Biochemist: How does a small helical protein grip a surface that mixes carboxylates, histidines, a little hydrocarbon and exposed backbone, when water already satisfies so much of it? That is the problem at this site on an archaeal adenosylmethionine decarboxylase.

The target sequence is: MNEAHGKHVYVDYVGFQPNQRSQDGRWILKILQNAVNKCGIREVHSHVEIFDGKHSPPGFAAVVLIDESHVSAHCYSDRGWLAIDAFTCGGHDPENIVDIIHEHLVSSSPNIIQMRRDTVNRFLHTRGIGTDEDRDSNQ

The starting minibinder, 71 residues long, is: SEAEDAEVLESVSMADDAIANPVPGILKPFIRSAKRRIKKVENPKMKKKLKKIRKRLKKAYKEAAAAEAAQ

Folding the sequences together gives this model.
């Protein structure tokens, strides 16, 4: 049986203009946590790191560790760039997580533009290693 | 429950705002979310609101996609 054990959704946004609050990273973390919770997935741990511009561009990195993977966001605040990742294992649906996040992002940042969204199957290595199928669908 | 109803109303409000500036790629996740909520919701009044907003989302999507293709 050649079933993937994991699924990963990638989303890139531009035009993300946070509401002028210095706590945009904490606010985004809450959006991630809410989406995870609404999908019935257990949060294991979470963290947000704020970048003040001294060692890296101003922005933030937020992560929610879940059973058995993660949901994350990374932002370059000066550029308005926001990347969202949702990776789930064990039959959960990361598309749903991302759709819920999307609803809240569009509502809060109406000028946001979705530049890219892709879905990739993960943990295919038990079958089909080196096949054309893996090359085409998992990148 | 009141919490479940409030969640539906919030979702409808966010979808309504998205319709005001319709972009096909932006609207598509709202359509999927509405479909999932309709299957889950038991309150008939809330289900009716979700069905109505889903119709409006689909119409906005179709019109926006047609306008984009005509350019």
């Amino acid at each position: 049986m050649n079933e993937a054990h994991g699924k990963h959704v990638y989303v890139d946004y531009v035009g993300f203009q946070p509401n002028q609050r210095s706590q945009d990273g904490r606010w985004i973390l809450k959006i991630l946590q809410n989406a995870v919770n609404k999908c019935g997935i257990r949060e294991v741990h979470s963290h947000v790191e704020i970048f003040d511009g001294k060692h890296s561009p101003p922005g933030f990195a937020a992560v929610v560790l879940i059973d058995e993977s993660h949901v994350s966001a990374h932002c370059y605040s000066d550029r308005g760039w926001l990347a969202i990742d949702a990776f789930t294992c064990g039959g959960h649906d990361p598309e749903n997580i991302v759709d819920i996040i999307h609803e809240h992002l569009v509502s809060s940042s109406p000028n946001i533009i979705q530049m890219r969204r892709d879905t990739v199957n993960r943990f295919l290595h038990t079958r089909g290693i080196g096949t054309d199928e893996d090359r085409d669908s998992n990148q | 429950s009141e919490a479940e109803d409030a969640e539906v109303l919030e979702s409808v409000s966010m979808a309504d705002d998205a319709i005001a500036n319709p972009v096909p790629g932006i609207l598509k996740p709202f359509i999927r979310s509405a479909k999932r909520r309709i299957k889950k919701v038991e309150n008939p009044k809330m289900k009716k609101k979700l069905k109505k907003i889903r119709k409006r989302l689909k119409k906005a999507y179709k019109e926006a996609a047609a306008a984009e293709a005509a350019q």

Structural biologist: All the structures and binding effects here are predicted by computation, and none is measured. The starting binder sets two helices against a target helix that carries N96, D99, H102, E103, H104, V106 and S107. Its second helix supplies most of the contacts.

Biochemist: The first trial is R36->K, in that second helix. What happens?

Structural biologist: The modelled interaction gets much weaker. Binder R36 forms a salt bridge with target D99 while resting against target N96 and hydrogen bonding to it. With lysine, the binder cannot be placed reliably. The charge is the same, so I infer that arginine's broad, branched tip matters for engaging both partners.

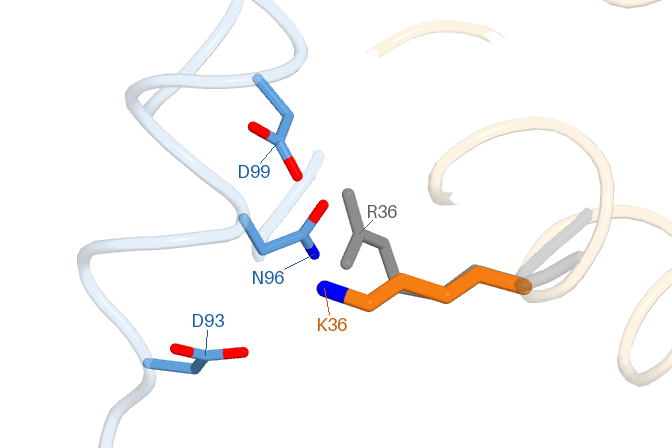
R36->K laid onto the parent's pose, with the old side chain gray, the new one orange and target D93, N96 and D99 blue. In every panel, a dashed line is a polar contact in that particular model; the discussion ignores those that don't recur across predictions.

Biochemist: What about M14->I, in the first helix?

Structural biologist: It is a large predicted loss. Binder M14 lies across target E103, H104 and S107, whereas the isoleucine variant has no dependable binding geometry. A shorter side chain that branches beside the backbone may be unable to follow that surface.

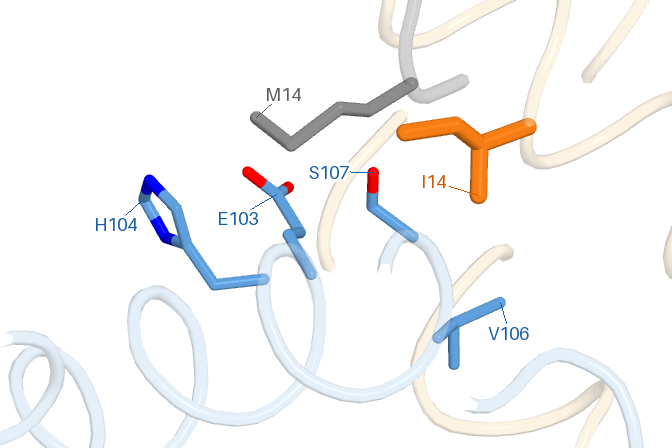
M14->I beside target E103, H104, V106 and S107.

Biochemist: And S11->Q, about a turn earlier?

Structural biologist: That is predicted to impair binding severely. Binder S11 only grazes target E103, yet with glutamine no convincing complex emerges. Crowding is possible, but so light a contact doesn't explain the result.

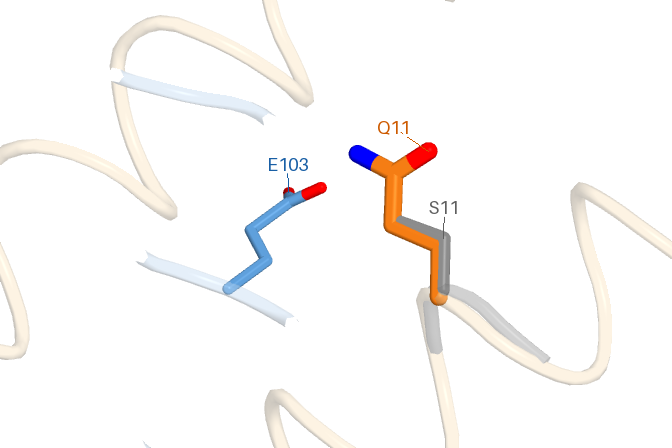
S11->Q laid onto the parent's pose near target E103.

Biochemist: How does I26->N fare in the second helix?

Structural biologist: The modelled interaction gets much stronger, and this becomes the parent sequence. Asparagine keeps isoleucine's backbone hydrogen bond to target H102 and its packing against H102 and V106. It adds hydrogen bonds to the backbone of target I112 and Q114, where a loop runs into a strand. An amide can satisfy backbone groups as a hydrocarbon cannot, which probably explains the gain.

Elsewhere, binder D17 settles against target S107, and binder N21 bonds to the backbone of target P110. Binder E7 loses its packing and salt bridge with target K38, and binder P29 no longer rests on target D99.

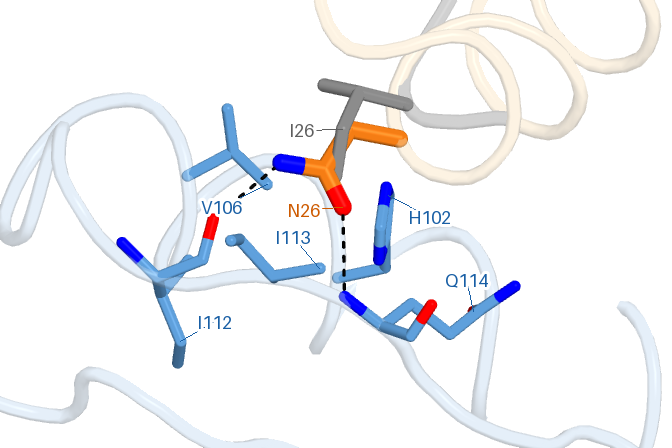
I26->N among target H102, V106, I112, I113 and Q114.

Biochemist: What does P29->A do, a turn along that helix?

Structural biologist: The variant is expected to be a much weaker binder. Both residues sit against target H102, and binder E7 even regains contact with target K38, so the contacts offer no explanation. Proline's restricted backbone may help shape the beginning of this helix.

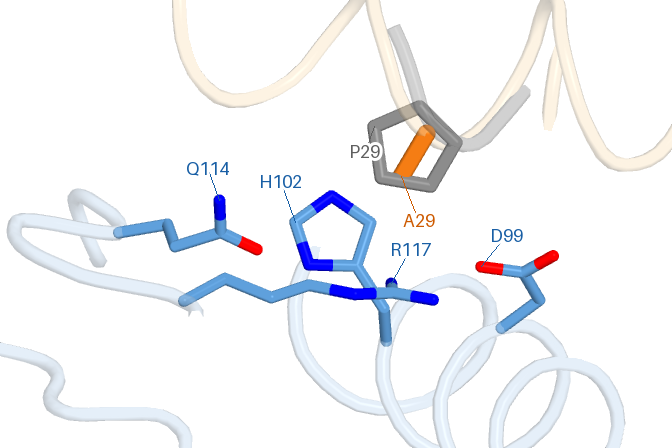
P29->A with target D99, H102, Q114 and R117.

Biochemist: Binder R32 lies near both target D99 and target R117. What comes of R32->D?

Structural biologist: A predicted loss. Arginine pairs with D99 despite the nearby positive charge of R117, while aspartate finds no lasting partner. Binder R36 also loses its hydrogen bond to target N96. New contacts from binder E7, S11 and S33 apparently don't compensate.

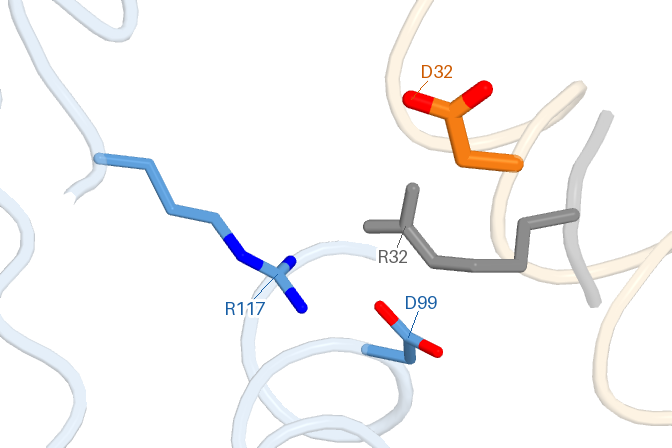
R32->D near target D99 and R117.

Biochemist: And the longer acid, R32->E?

Structural biologist: It is predicted to impair binding greatly. Again the bridge to target D99 disappears with nothing steady in its place, and the bond to target N96 goes too. Binder S11 and S33 gain contacts, but binder R36 now lies near the like charge of target R117. Both acids suggest that pairing with D99 outweighs relieving repulsion from R117.

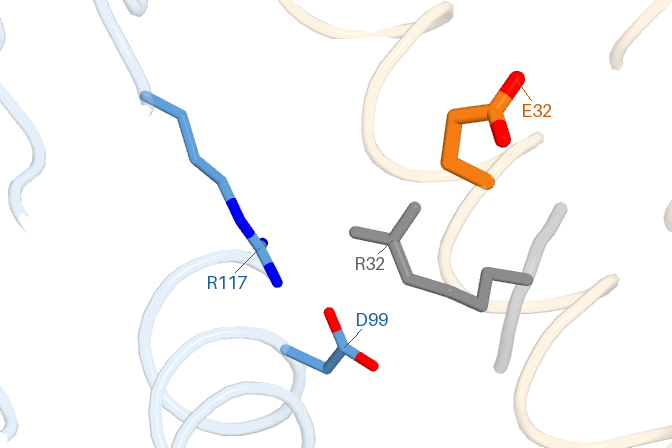
R32->E near target D99 and R117.

Biochemist: What about reversing a charge on the first helix with D17->K?

Structural biologist: That is a predicted gain, and the change joins N26 in the parent sequence. Aspartate both touches target S107 and hydrogen bonds to it, while lysine keeps only the packing. The contacts alone don't account for the improvement, though a positive charge may suit this generally acidic face better.

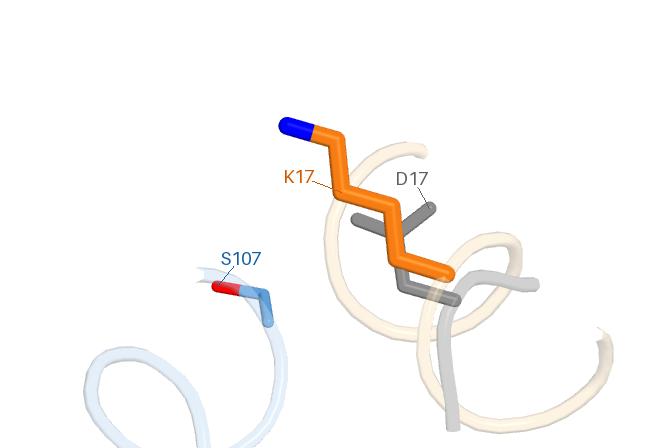
D17->K beside target S107.

Biochemist: Back on the second helix, how does R36->H do?

Structural biologist: The modelled interaction gets weaker. Histidine merely brushes target N96, giving up arginine's hydrogen bond there and its salt bridge with target D99, although binder R32 picks up contact with target E95. Being shorter and mostly uncharged, histidine seems poorly equipped for this acidic patch.

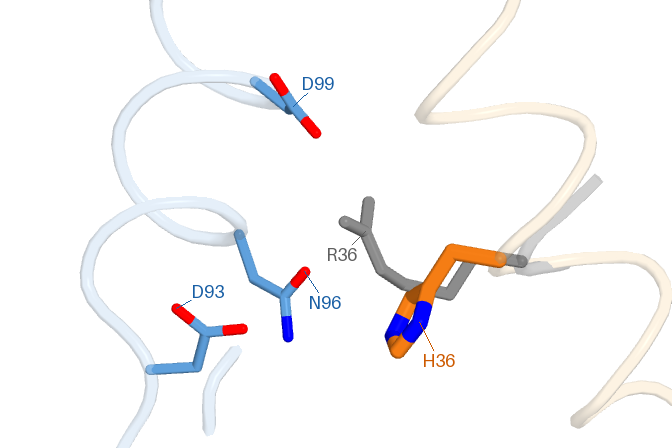
R36->H with target D93, N96 and D99.

Biochemist: And S33->Q, between binder R32 and R36?

Structural biologist: A large loss is predicted. Serine hydrogen bonds to target E103, and the glutamine variant has no trustworthy placement. Glutamine can form hydrogen bonds too, so I suspect its length is the difficulty where the helices approach each other.

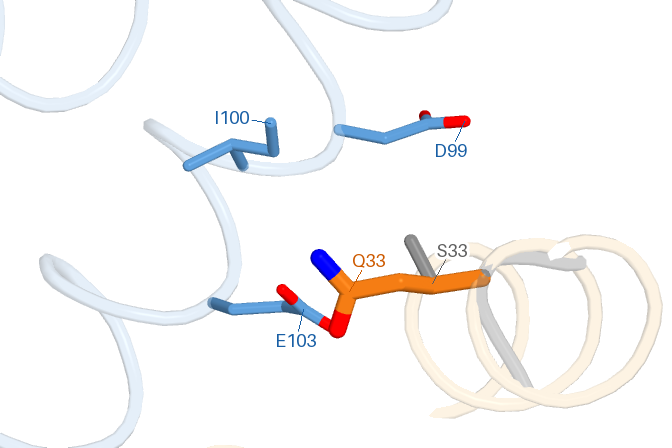
S33->Q laid onto the parent's pose near target D99, I100 and E103.

Biochemist: What happens with M14->L?

Structural biologist: It is expected to bind much more weakly. Leucine retains methionine's packing against target E103 and H104 but misses S107. Hydrophobic character alone appears insufficient without the reach of an unbranched chain.

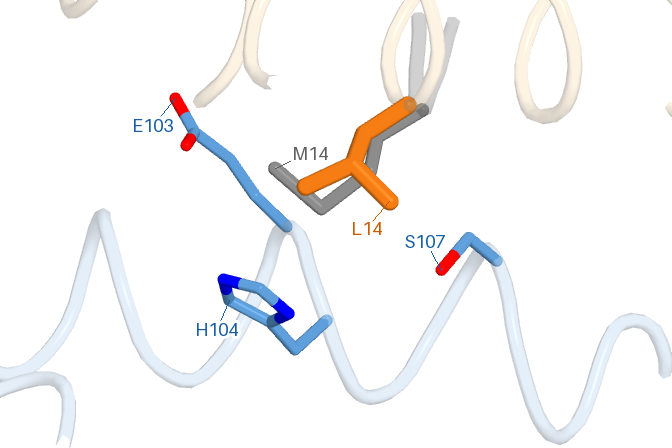
M14->L beside target E103, H104 and S107.

Biochemist: And a small polar residue there, M14->S?

Structural biologist: The modelled interaction becomes far weaker. Serine touches target E103 and bonds to its backbone, but gives up H104 and S107. Binder N26 also loses its packing with target V106. Binder S11 and K17 gain hydrogen bonds and binder V23 meets target I113, yet these scattered additions seem a poor exchange for methionine's coverage.

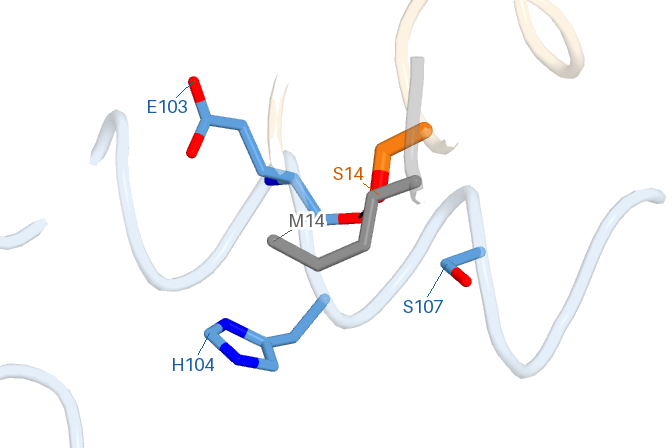
M14->S beside target E103, H104 and S107.

Biochemist: What does R37->N do in the second helix?

Structural biologist: It is predicted to impair binding sharply. Binder R37 forms a salt bridge with target E103, while asparagine makes no persistent contact with the target. It probably lacks both the length and the charge for that carboxylate.

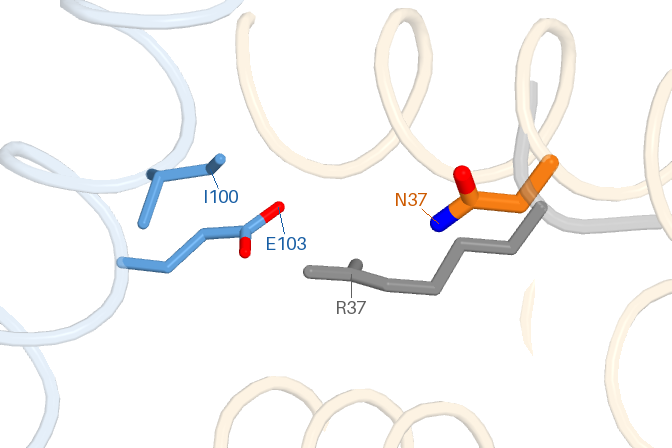
R37->N near target I100 and E103.

Biochemist: How about an aromatic side chain, M14->W?

Structural biologist: That brings a large predicted loss. Methionine's fit over target E103, H104 and S107 gives way to a complex with no well-defined arrangement. The rigid indole may be too bulky for a place that a flexible chain fits.

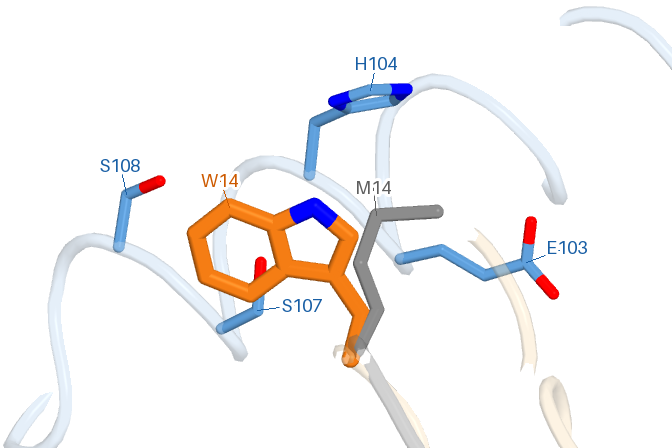
M14->W laid onto the parent's pose near target E103, H104, S107 and S108.

Biochemist: And E7->A, early in the first helix?

Structural biologist: The variant is expected to be a far weaker binder. In the parent, E7 hardly meets target K38, but the alanine variant cannot be positioned with confidence. Direct contacts don't explain this. Longer-range attraction or an effect on the binder's own helix might contribute.

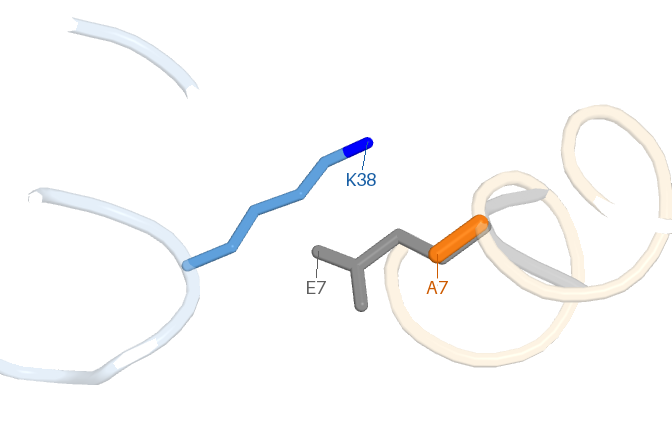
E7->A laid onto the parent's pose near target K38.

Biochemist: What is the outcome of R37->M?

Structural biologist: The modelled interaction gets much weaker. The salt bridge to target E103 vanishes, and methionine holds no stable contact of its own. Since a long nonpolar residue and a short polar one both fall short, positive charge is probably what this position contributes.

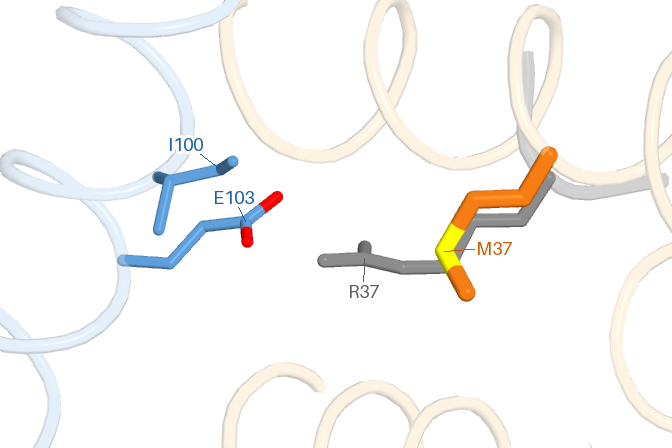
R37->M near target I100 and E103.

Biochemist: What about G25->N, at the beginning of the second helix?

Structural biologist: It is predicted to improve binding and is carried into the parent sequence. Glycine only skims target Q114. Asparagine nestles against that residue, hydrogen bonding through its own backbone and engaging the backbone of Q114. This plausibly extends the hold that neighbouring binder N26 has on the target strand.

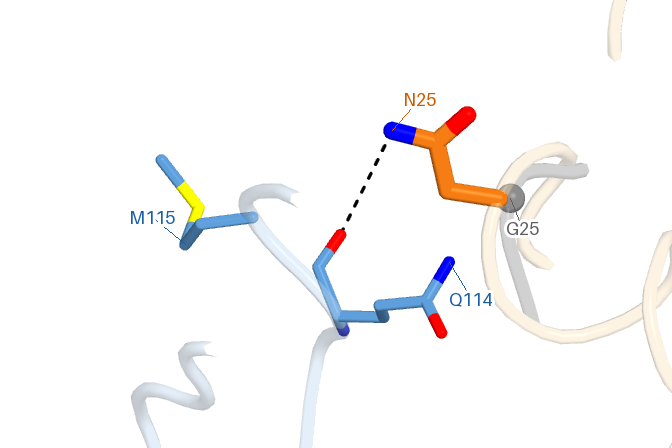
G25->N beside target Q114 and M115.

Biochemist: And M14->Q?

Structural biologist: The modelled interaction gets weaker, so methionine stays. Glutamine preserves the packing on target E103 and S107 but trades packing on H104 for a hydrogen bond, while binder V23 gains contact with target I113. Its similar length may preserve part of the fit, with the amide a poorer match than methionine's thioether.

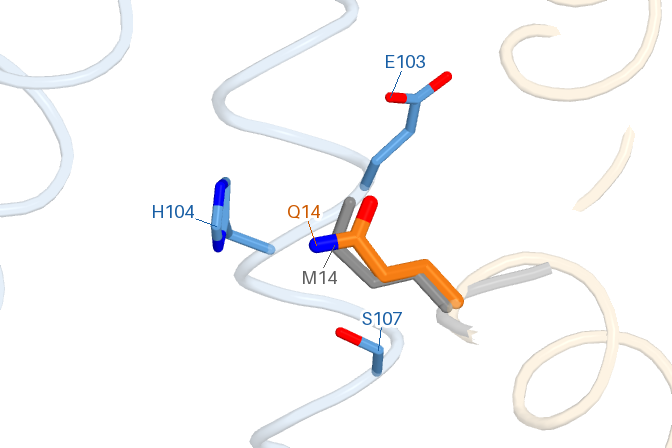
M14->Q beside target E103, H104 and S107.

Biochemist: Which design ranks highest overall?

Structural biologist: The one carrying D17->K + G25->N + I26->N. It is expected to be a much stronger binder than the start, and its interface is predicted with confidence.

Its sequence is: SEAEDAEVLESVSMADKAIANPVPNNLKPFIRSAKRRIKKVENPKMKKKLKKIRKRLKKAYKEAAAAEAAQ

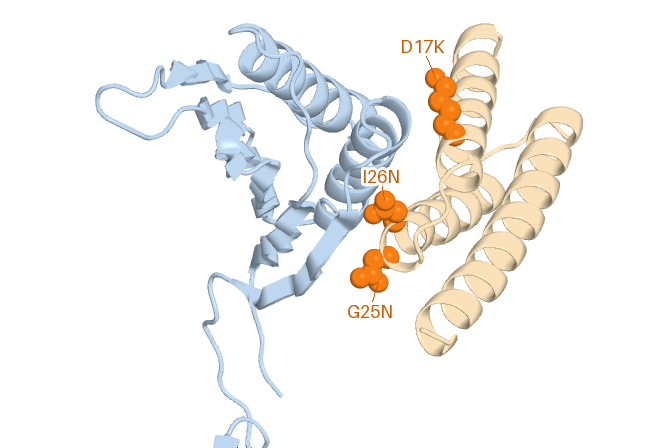
The whole final complex, with the target pale blue, the binder pale orange and the side chains from D17->K + G25->N + I26->N as orange spheres.

Biochemist: So what does this target want from a binder?

Structural biologist: The predictions favor arginines facing its acidic patch. In the final complex, binder R32 pairs with target D99, binder R36 with target D93 and D99 while also bonding to N96, and binder R37 with target E103. They also favor asparagines at binder positions 25 and 26 to meet the target backbone at I112 and Q114, and lysine over aspartate at binder position 17.

For shape, they favor a long, flexible, nonpolar methionine at binder position 14 across target E103, H104 and S107, proline at 29 against target H102, and small serines at 11 and 33. Binder F30 covers target H102, E103 and V106, binder E10 pairs with target K38, and binder N21 bonds to target P110, though no trial tests those three.

The predictions argue against acids at binder position 32, lysine or histidine at 36, neutral residues at 37, glutamine at 11 or 33, and branched, bulky or polar replacements at 14. They also disfavor alanine at 7 or 29, so a residue with few visible contacts should not be assumed free to change.